A serine at the start of a helix is the most distinctive residue of this site on PCP, a peptidyl carrier protein from Streptomyces. Around it lie glycine-containing loops with accessible backbone, a patch of leucines and isoleucine, and several acidic side chains.

Target sequence: MDTSTSTGDQELRAQVRDAVAQLLGTAPGEIPDDANLILLGLGSLEVMRLSSRWRRGGFPVDFDSLLSDPTVTGFSRALAEAKARSETTGGAA

The starting binder was an antibody Fv: VH: EVQLVQSGAEVKKPGESLRISCKGSGYNFNYHFIEWVRQMPGKGLEWMGDINIYSGETTYSPSFQGHVTISADKSISTAYLQWSSLKASDTAMYYCARGMKGRRWIFAYWGQGTLVTVSS VL: DIVMTQTPLSLPVTPGEPASISCKSSQSLYFKYVNVNFVTWYLQKPGQSPQLLIYWASNRFSGVPDRFSGSGSGTDFTLKISRVEAEDVGVYYCQNILTPPFTFGQGTKLEIK

Modelled complex:
Amino acid sequence: MDTSTSTGDQELRAQVRDAVAQLLGTAPGEIPDDANLILLGLGSLEVMRLSSRWRRGGFPVDFDSLLSDPTVTGFSRALAEAKARSETTGGAA
Amino acid sequence: EVQLVQSGAEVKKPGESLRISCKGSGYNFNYHFIEWVRQMPGKGLEWMGDINIYSGETTYSPSFQGHVTISADKSISTAYLQWSSLKASDTAMYYCARGMKGRRWIFAYWGQGTLVTVSS
Amino acid sequence: DIVMTQTPLSLPVTPGEPASISCKSSQSLYFKYVNVNFVTWYLQKPGQSPQLLIYWASNRFSGVPDRFSGSGSGTDFTLKISRVEAEDVGVYYCQNILTPPFTFGQGTKLEIK
Repeated sequence: MDTSTSTGDQELRAQVRDAVAQLLGTAPGEIPDDANLILLGLGSLEVMRLSSRWRRGGFPVDFDSLLSDPTVTGFSRALAEAKARSETTGGAA
Repeated sequence: EVQLVQSGAEVKKPGESLRISCKGSGYNFNYHFIEWVRQMPGKGLEWMGDINIYSGETTYSPSFQGHVTISADKSISTAYLQWSSLKASDTAMYYCARGMKGRRWIFAYWGQGTLVTVSS
Repeated sequence: DIVMTQTPLSLPVTPGEPASISCKSSQSLYFKYVNVNFVTWYLQKPGQSPQLLIYWASNRFSGVPDRFSGSGSGTDFTLKISRVEAEDVGVYYCQNILTPPFTFGQGTKLEIK
């Protein structure tokens, strides 16, 4: 099933923002979309927890892809791309 | 002005319980971590662990895991450090700290310390 | 655990002279994804709580005089005071802030001789 949508991308961004805010212990609205989350205090353990949570939720992201652009925007893109790959791979299986 | 105000000095005997406190003001307490740091007499600083006030999740240094409990009460902007059974080796100064806004691991704000003396 | 080793442990200095404190970590504190060395420096003046001086190896915290500077990368870090003043007396600590446990160095006691 092909699930490309801008609405779906906005839902992913909200999910990312909420998850990161909880881990950082800050309000979601205080995290700029392009701020580097590692510099804000999101450690490698937290990123591993996020990747595991998202994989269980059907988004097969990996640790290195999240760290390549560790921002709300970057994580959201990684989730959207992972979901798209999963649906393409699942179709090919 | 961000302030962390700790409870007063304590004199205890081995085997007694104790809870010390750290009250935050001048910021939204619920959206920060509180860190705990031990300093034994004449010694350096030791990170003990922290608490994410929003979620209640704690992380402990392996040296302190199982020996202390970190907790908080959001309704009164207060974090706690607690022992169920004190030892003489728990005699130390205990500091709470908070990170810089947006850089939580950079401890910019410190409480005044709570001296805990455990002696028979 | 990352071990932070400071040298010297005691540093007597003549007022007006420079001082240099070394901090070595047992593992690299450089995180390539953000190009940052995750080490922080604190000063604890006699009878006071620690105070933040330098973060991310070289960034001065607000209000810290520019005679304080930090440098280094990977496993080797240095705090320098270009001209020591009487108010600089105390114990200086480096800290690993890359991964928990966020261990401190043993401290360097700076004294006026």

All structures here were predicted, and all outcomes were computed from their interfaces rather than measured. H: and L: mark the binder's heavy and light chains, each numbered sequentially rather than by an antibody scheme, and target residues carry no prefix.

In the starting model, H:Y31, H:H32, H:N52 and H:Y54 lay along the stretch from Q22 to A27. H:R104 and H:W105 in CDR-H3 met G41, while the light chain covered I38, L39, D64 and L67.

## Round 1: CDR-L1

With L:F31→V, affinity for the target was predicted to decrease. The phenylalanine had rested against I38 and L67, and the variant could not be placed reliably. A short, branched valine probably lacked the reach to engage this surface.

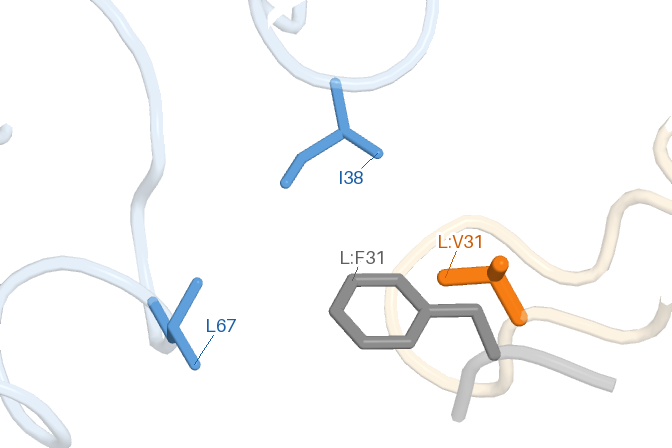
L:F31→V beside I38 and L67, with the old side chain gray, the new one orange and target residues blue. Each close-up shows one of several predicted models, with close polar atoms joined by dashes; the text goes by what most predictions agree on, which may be fewer bonds.

## Round 2: CDR-H2 and CDR-L1

The computed outcome of H:Y54→N/L:F38→L was a large loss of engagement. H:Y54 had leaned on Q22, whereas L:F38 only grazed I38. No dependable binding mode emerged without the two rings, and either substitution could have been responsible.

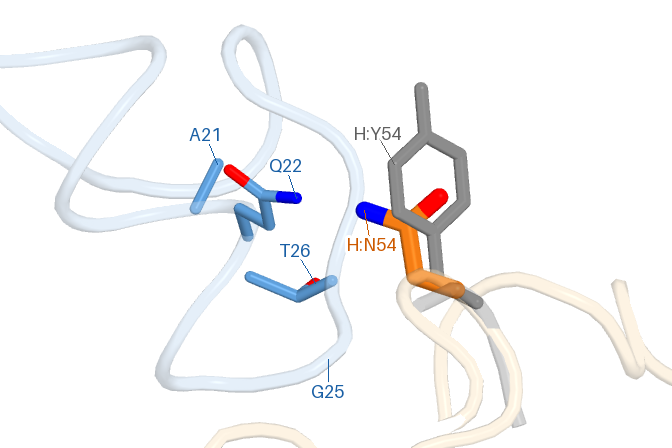
H:Y54→N with target residues A21, Q22, G25 and T26.

## Round 3: CDR-H3 and CDR-L3

The H:K101→Y/L:T99→D variant was dropped, as it was predicted to bind worse. Neither original residue had a persistent target contact, and the variant's placement was uncertain, so the contacts do not explain the loss.

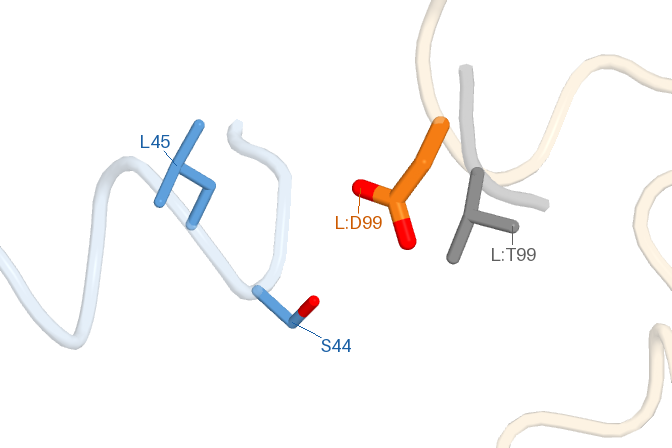
L:T99→D with target residues S44 and L45.

## Round 4: Across the heavy-chain loops

Versus the running best, H:Y31→L/H:F33→M/H:N52→D/H:R104→T was modelled as a far weaker binder. H:R104 had hydrogen-bonded to the backbone of L23 and G41 and paired with E46. H:N52 had bonded to the Q22 backbone, H:Y31 had covered G25 to A27, and H:F33 had brushed L23 to G25. Disturbing so much at once plausibly explains why no clear complex formed.

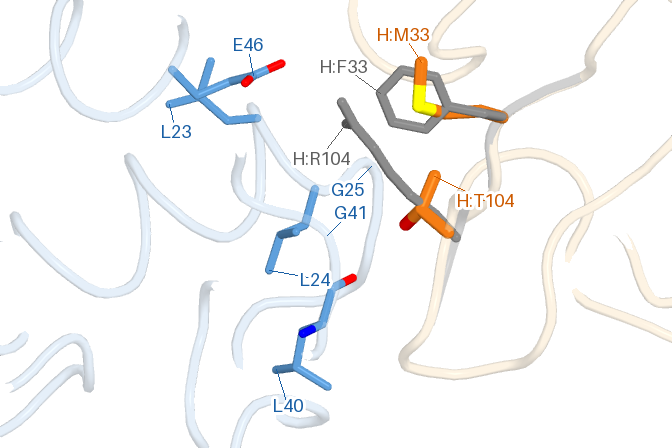
H:R104→T and H:F33→M, superposed on the earlier pose, near L23, L24, G41 and E46.

## Round 5: Both sides of the site

The thing to know about H:F33→L/H:N52→F/L:V34→L/L:W56→M is that it greatly weakened the predicted interaction. Phenylalanine's side chain cannot supply a hydrogen bond like that from H:N52 to Q22. The light-chain substitutions also reshaped the residues covering I38 and L39. With no trustworthy pose, these effects could not be separated.

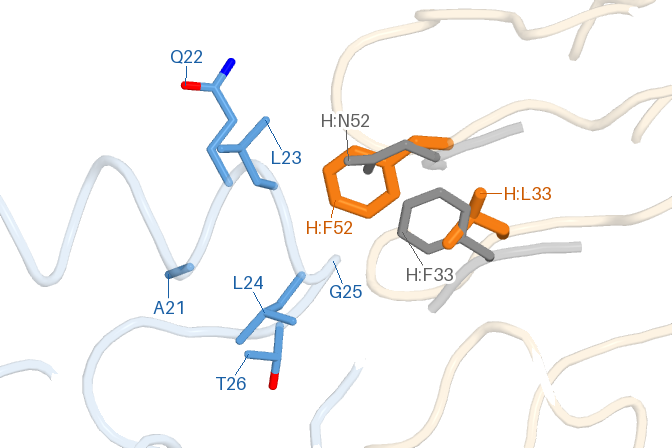
H:N52→F and H:F33→L beside the target stretch from A21 to T26.

## Round 6: CDR-H1 and CDR-H3

Predicted affinity after H:F33→K/H:G102→D/H:R103→P/H:W105→T was reduced. The first three positions had made only glancing contacts, but H:W105 had lain against G41 and bonded to its backbone. The variant docked ambiguously. Threonine may have been too short, or proline may have distorted the loop.

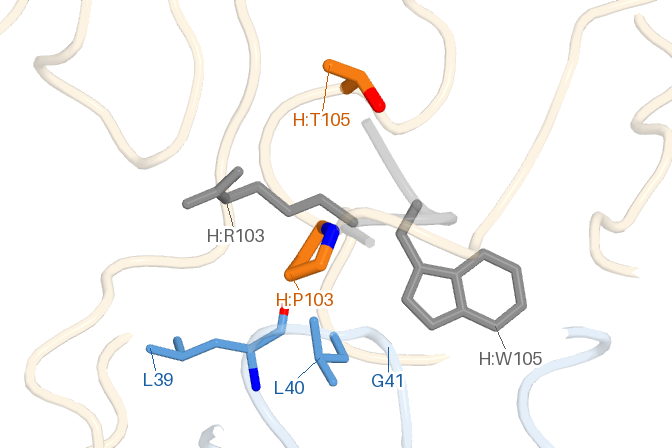
H:W105→T and H:R103→P, superposed on the earlier pose, near L39, L40 and G41.

## Round 7: CDR-H1 and CDR-H2

With H:F33→Y/H:N52→D, affinity was expected to fall sharply. No convincing pose remained. Aspartate lacks asparagine's hydrogen-bond donor and would be a poor partner for a backbone carbonyl at Q22, although the added tyrosine hydroxyl near L23 to G25 could also have mattered.

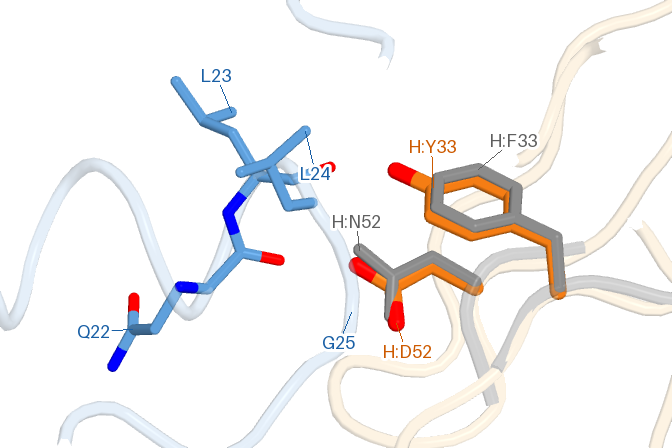
H:N52→D and H:F33→Y, superposed on the earlier pose, beside Q22 to G25.

## Round 8: CDR-H2 and CDR-H3

The computed outcome of H:S55→A/H:G102→R was improved engagement. Where glycine had skimmed L39 and L40, H:R102 lay across P32 and L40 and hydrogen-bonded to the E30 backbone, as suits a long aliphatic stem with a polar tip. H:A55 gained a light touch on Q22. Either could have helped, and both were carried into the new running best.

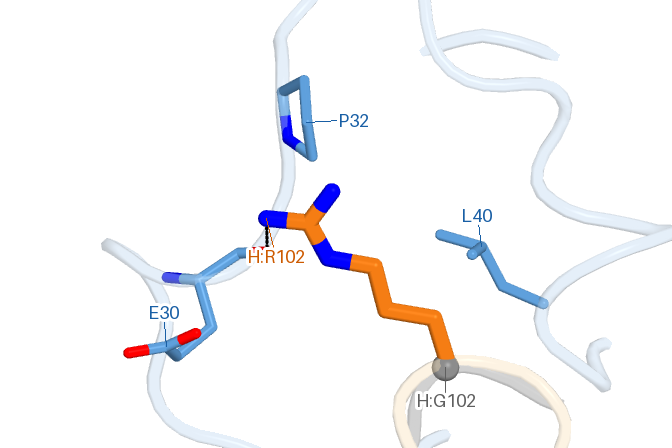
H:G102→R with target residues E30, P32 and L40.

## Round 9: Three aromatics and an arginine

The H:Y31→F/H:R102→G/L:F31→L/L:F38→Y variant was discarded, with much worse predicted binding. It removed the arginine lying on P32 and L40, and altered the rings facing T26 and A27 on one side and I38 and L67 on the other. The complex became too uncertain to suggest a single cause.

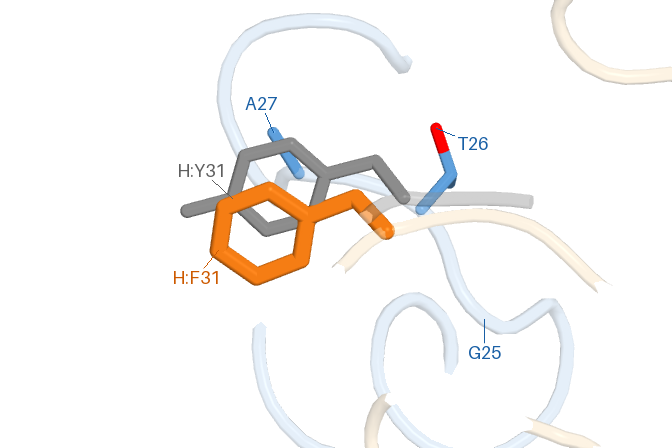
H:Y31→F with target residues G25, T26 and A27.

## Round 10: CDR-H2 and CDR-H3

Against the running best, H:A55→S/H:R104→Y was predicted to be much the weaker binder. Serine merely restored the starting residue near Q22, so suspicion falls more on the tyrosine, which could not reproduce arginine's salt bridge to E46 and may have fitted poorly beside G41. There was no reliable pose to confirm this.

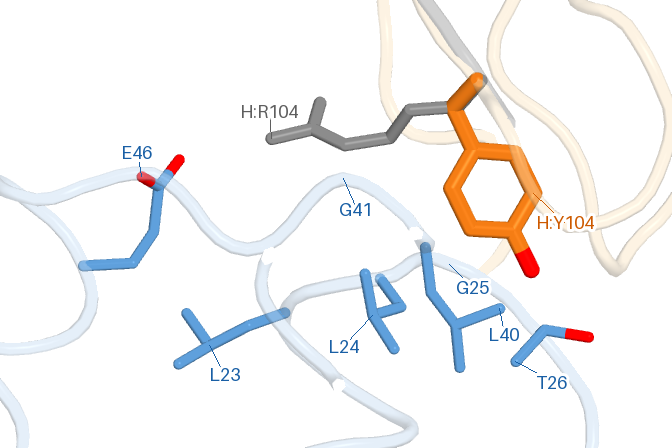
H:R104→Y, superposed on the earlier pose, near L23, L24, L40, G41 and E46.

## Round 11: CDR-H3 and CDR-L1

The point about H:R104→K/L:F31→Q is that it strengthened the modelled interaction. H:K104 gave up the E46 salt bridge and the G41 hydrogen bond, but nestled against L24 and G41 and made a main-chain bond with L40. L:Q31 traded packing on I38 and L67 for a hydrogen bond to S44.

Elsewhere, H:R102 formed a salt bridge with E30 and L:Y33 reached S68, while H:F33 came off L24. Both substitutions were kept, their separate shares unknown.

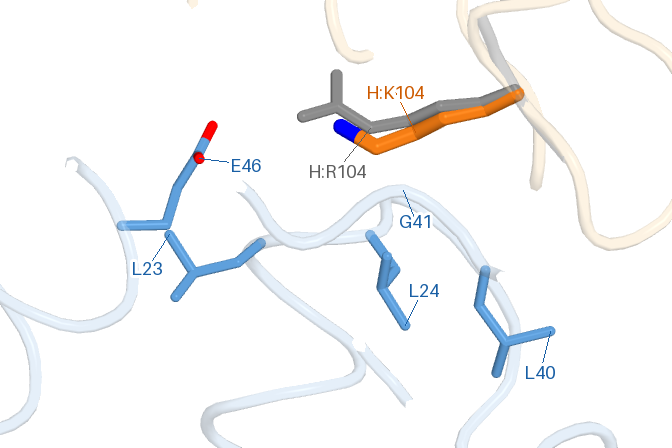
H:R104→K with target residues L23, L24, L40, G41 and E46.

## Round 12: CDR-H1 and CDR-H3

Computed affinity after H:N28→D/H:Y31→H/H:K104→R/H:W105→R was improved. The restored H:R104 kept lysine's contacts and recovered the bonds to G41 and E46, and H:F33 returned to L24. H:H31 still covered T26 and A27, H:R105 engaged G41 as tryptophan had, and H:D28 stayed clear of the target. The extra polar contacts are a plausible explanation, though no substitution was isolated. All four joined the running best.

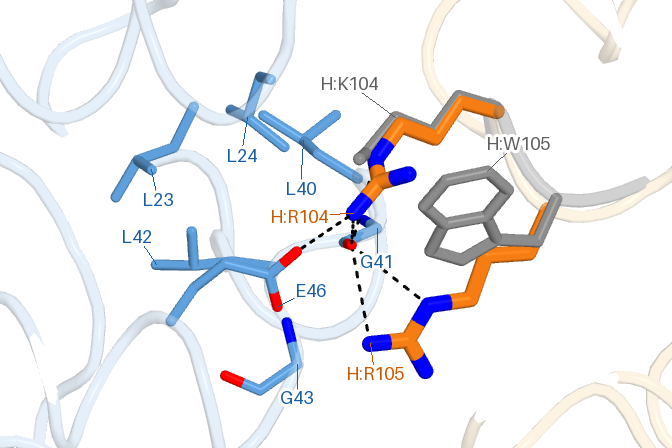
H:K104→R and H:W105→R near L23, L24, L40 to G43 and E46.

## Round 13: CDR-H1 and three arginines

With H:F33→W/H:R103→K/H:R104→G/H:R105→S, affinity was predicted to drop steeply. Glycine and serine removed the two long side chains that had held G41, along with the bridge to E46, while tryptophan added bulk beside L24. H:R103 had only brushed L39 and L40. The lost grip on G41 may be why no settled pose appeared.

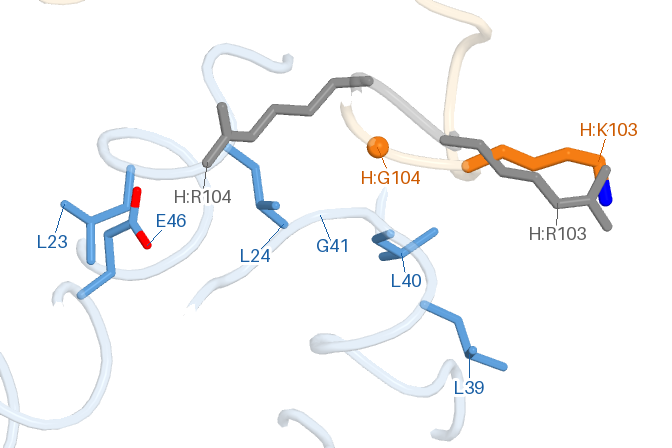
H:R104→G and H:R103→K, superposed on the earlier pose, near L24, L39 to G41 and E46.

## Round 14: Across the heavy-chain loops

The modelled result of H:F33→S/H:Y54→L/H:R102→H/H:R104→K was a large loss of engagement. H:S33 no longer reached L24, H:L54 lost A21, and H:H102 rested on E30 and L40 without the former hydrogen bond or P32 contact. H:K104 bonded to the L23 backbone but let go of G41 and E46. Lysine had been acceptable there in round 11, so the cumulative thinning of contacts seems the likelier cause.

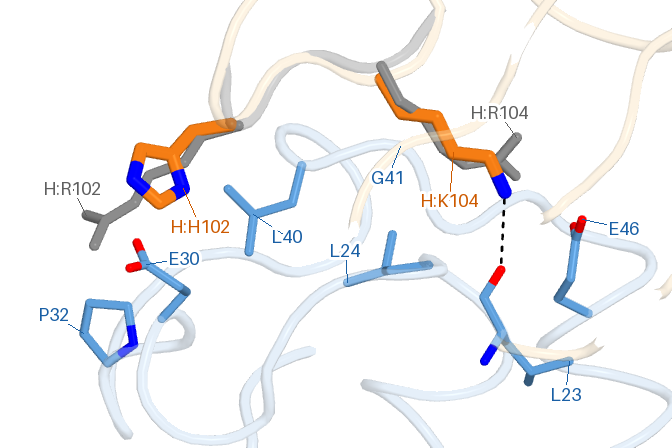
H:R104→K and H:R102→H near L23, L24, E30, P32, L40, G41 and E46.

## Round 15: CDR-H1

The H:F33→K variant was a keeper, predicted to bind the target better. A ring resting on L24 gave way to a lysine hydrogen-bonded to the L23 backbone. Carbonyls at the end of a helix are good partners for an ammonium group, which probably explains the fit.

H:Y54 also spread onto T26 and A27, and H:K101 paired with E30, while H:R104 released G41 and E46. This lysine had been part of the loss in round 6, which suggests that its companions or the earlier background were at fault there.

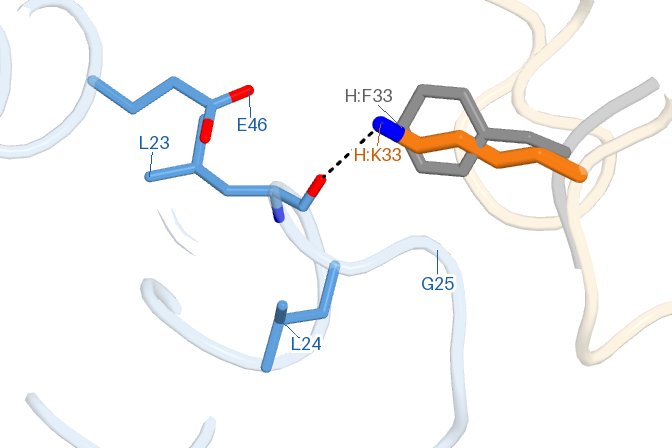
H:F33→K with target residues L23, L24, G25 and E46.

## Round 16: CDR-H3 and CDR-L1

Compared with the running best, H:R103→L/L:V36→P was computed to be a far weaker binder. Both original residues had merely grazed L39, the arginine also L40, so direct contacts hardly explain the loss of a defined pose. Proline may have bent CDR-L1, or the missing charge may have mattered.

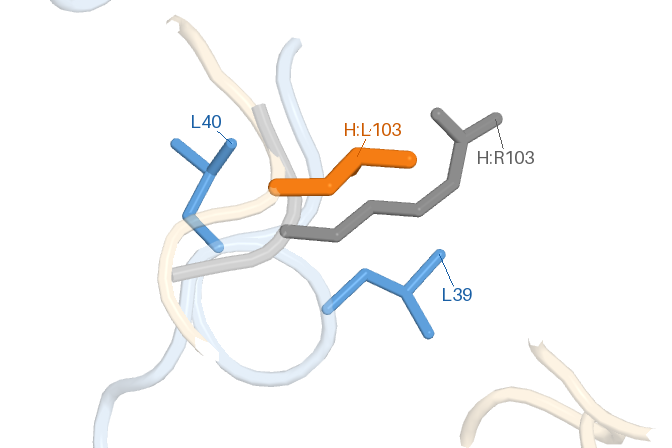
H:R103→L with target residues L39 and L40.

## Round 17: Lysine in CDR-H3

The thing to know about H:R102→K is that it left the predicted interaction about the same. The arginine by now simply lay on P32 and L40, and lysine made only faint contact with L39 and L40. That packing apparently contributed little, and the running best kept its arginine.

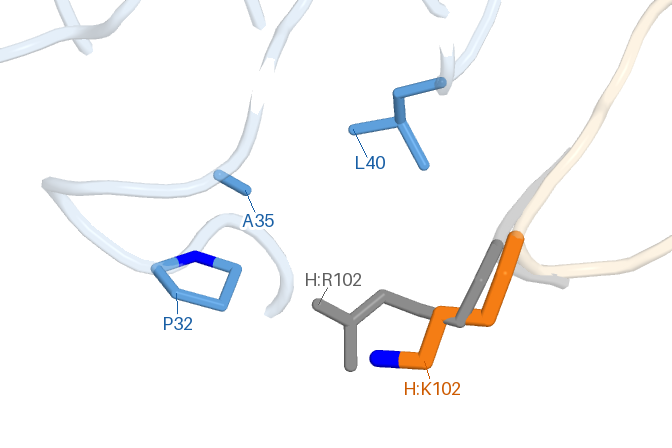
H:R102→K with target residues P32, A35 and L40.

## Round 18: Aspartate in CDR-H3

Expected affinity after H:R102→D was essentially unchanged. Aspartate likewise just skimmed L39 and L40, and H:R104 lost a hydrogen bond to T26. Even reversed charge seemed tolerable in this background, but it brought no gain and was not carried forward.

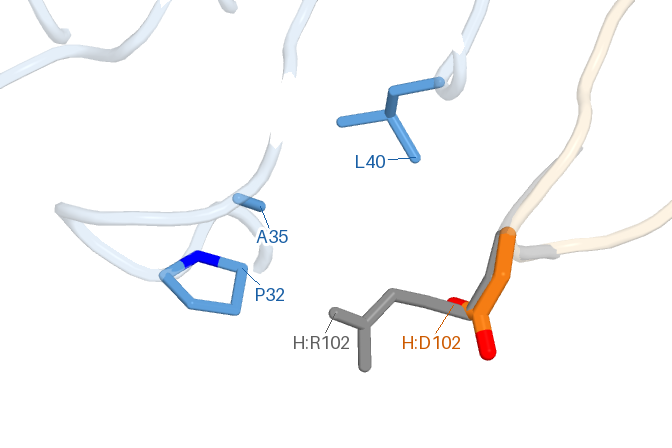
H:R102→D with target residues P32, A35 and L40.

## What the target wants

The best design overall came from round 15: VH: EVQLVQSGAEVKKPGESLRISCKGSGYDFNHHKIEWVRQMPGKGLEWMGDINIYAGETTYSPSFQGHVTISADKSISTAYLQWSSLKASDTAMYYCARGMKRRRRIFAYWGQGTLVTVSS VL: DIVMTQTPLSLPVTPGEPASISCKSSQSLYQKYVNVNFVTWYLQKPGQSPQLLIYWASNRFSGVPDRFSGSGSGTDFTLKISRVEAEDVGVYYCQNILTPPFTFGQGTKLEIK

It carried H:N28→D/H:Y31→H/H:F33→K/H:S55→A/H:G102→R/H:W105→R/L:F31→Q. Its interface was modelled with confidence, and it was predicted to bind far better than the start.

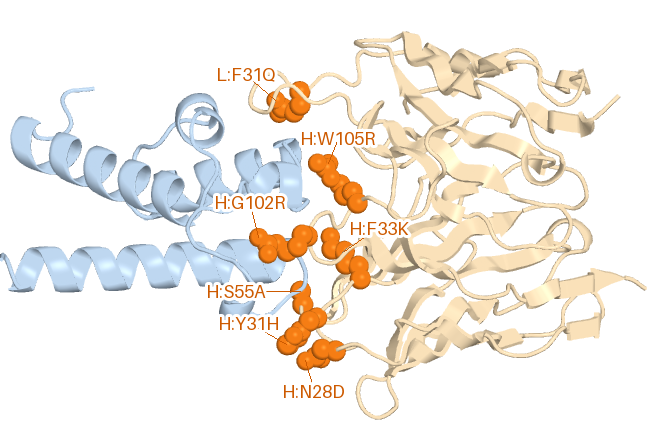
The final complex, with the target pale blue, the binder pale orange and side chains that differ from the start as orange spheres.

The predictions favor hydrogen bonding along the target backbone from Q22 onward. Lysine at H:33, bonded to L23, was the only substitution to give a gain by itself. Asparagine at H:52 and the main chain of H:H32 held Q22 and G25, while rings at H:31 and H:54 covered T26 and A27.

In CDR-H3 they favor long, basic side chains: lysine at H:101 for E30, arginine at H:104 between T26 and L40, and arginine at H:105 against G41, where tryptophan also served. The E46 salt bridge was dispensable, and H:102 ultimately tolerated either charge. On the light chain, they favor hydrophobic cover for I38 and L39 from L:V34, L:F38 and L:W56, with L:Y33 bonding to D64 and resting on L67 and S68.

They argue against valine at L:31, where glutamine was accepted, although its S44 bond did not persist in the final model. Less certainly, since these changes came only in combinations, they argue against replacing H:N52 or H:Y54, putting small or aromatic residues at H:104, shortening H:105 to serine or threonine, and introducing proline into the contacting loops.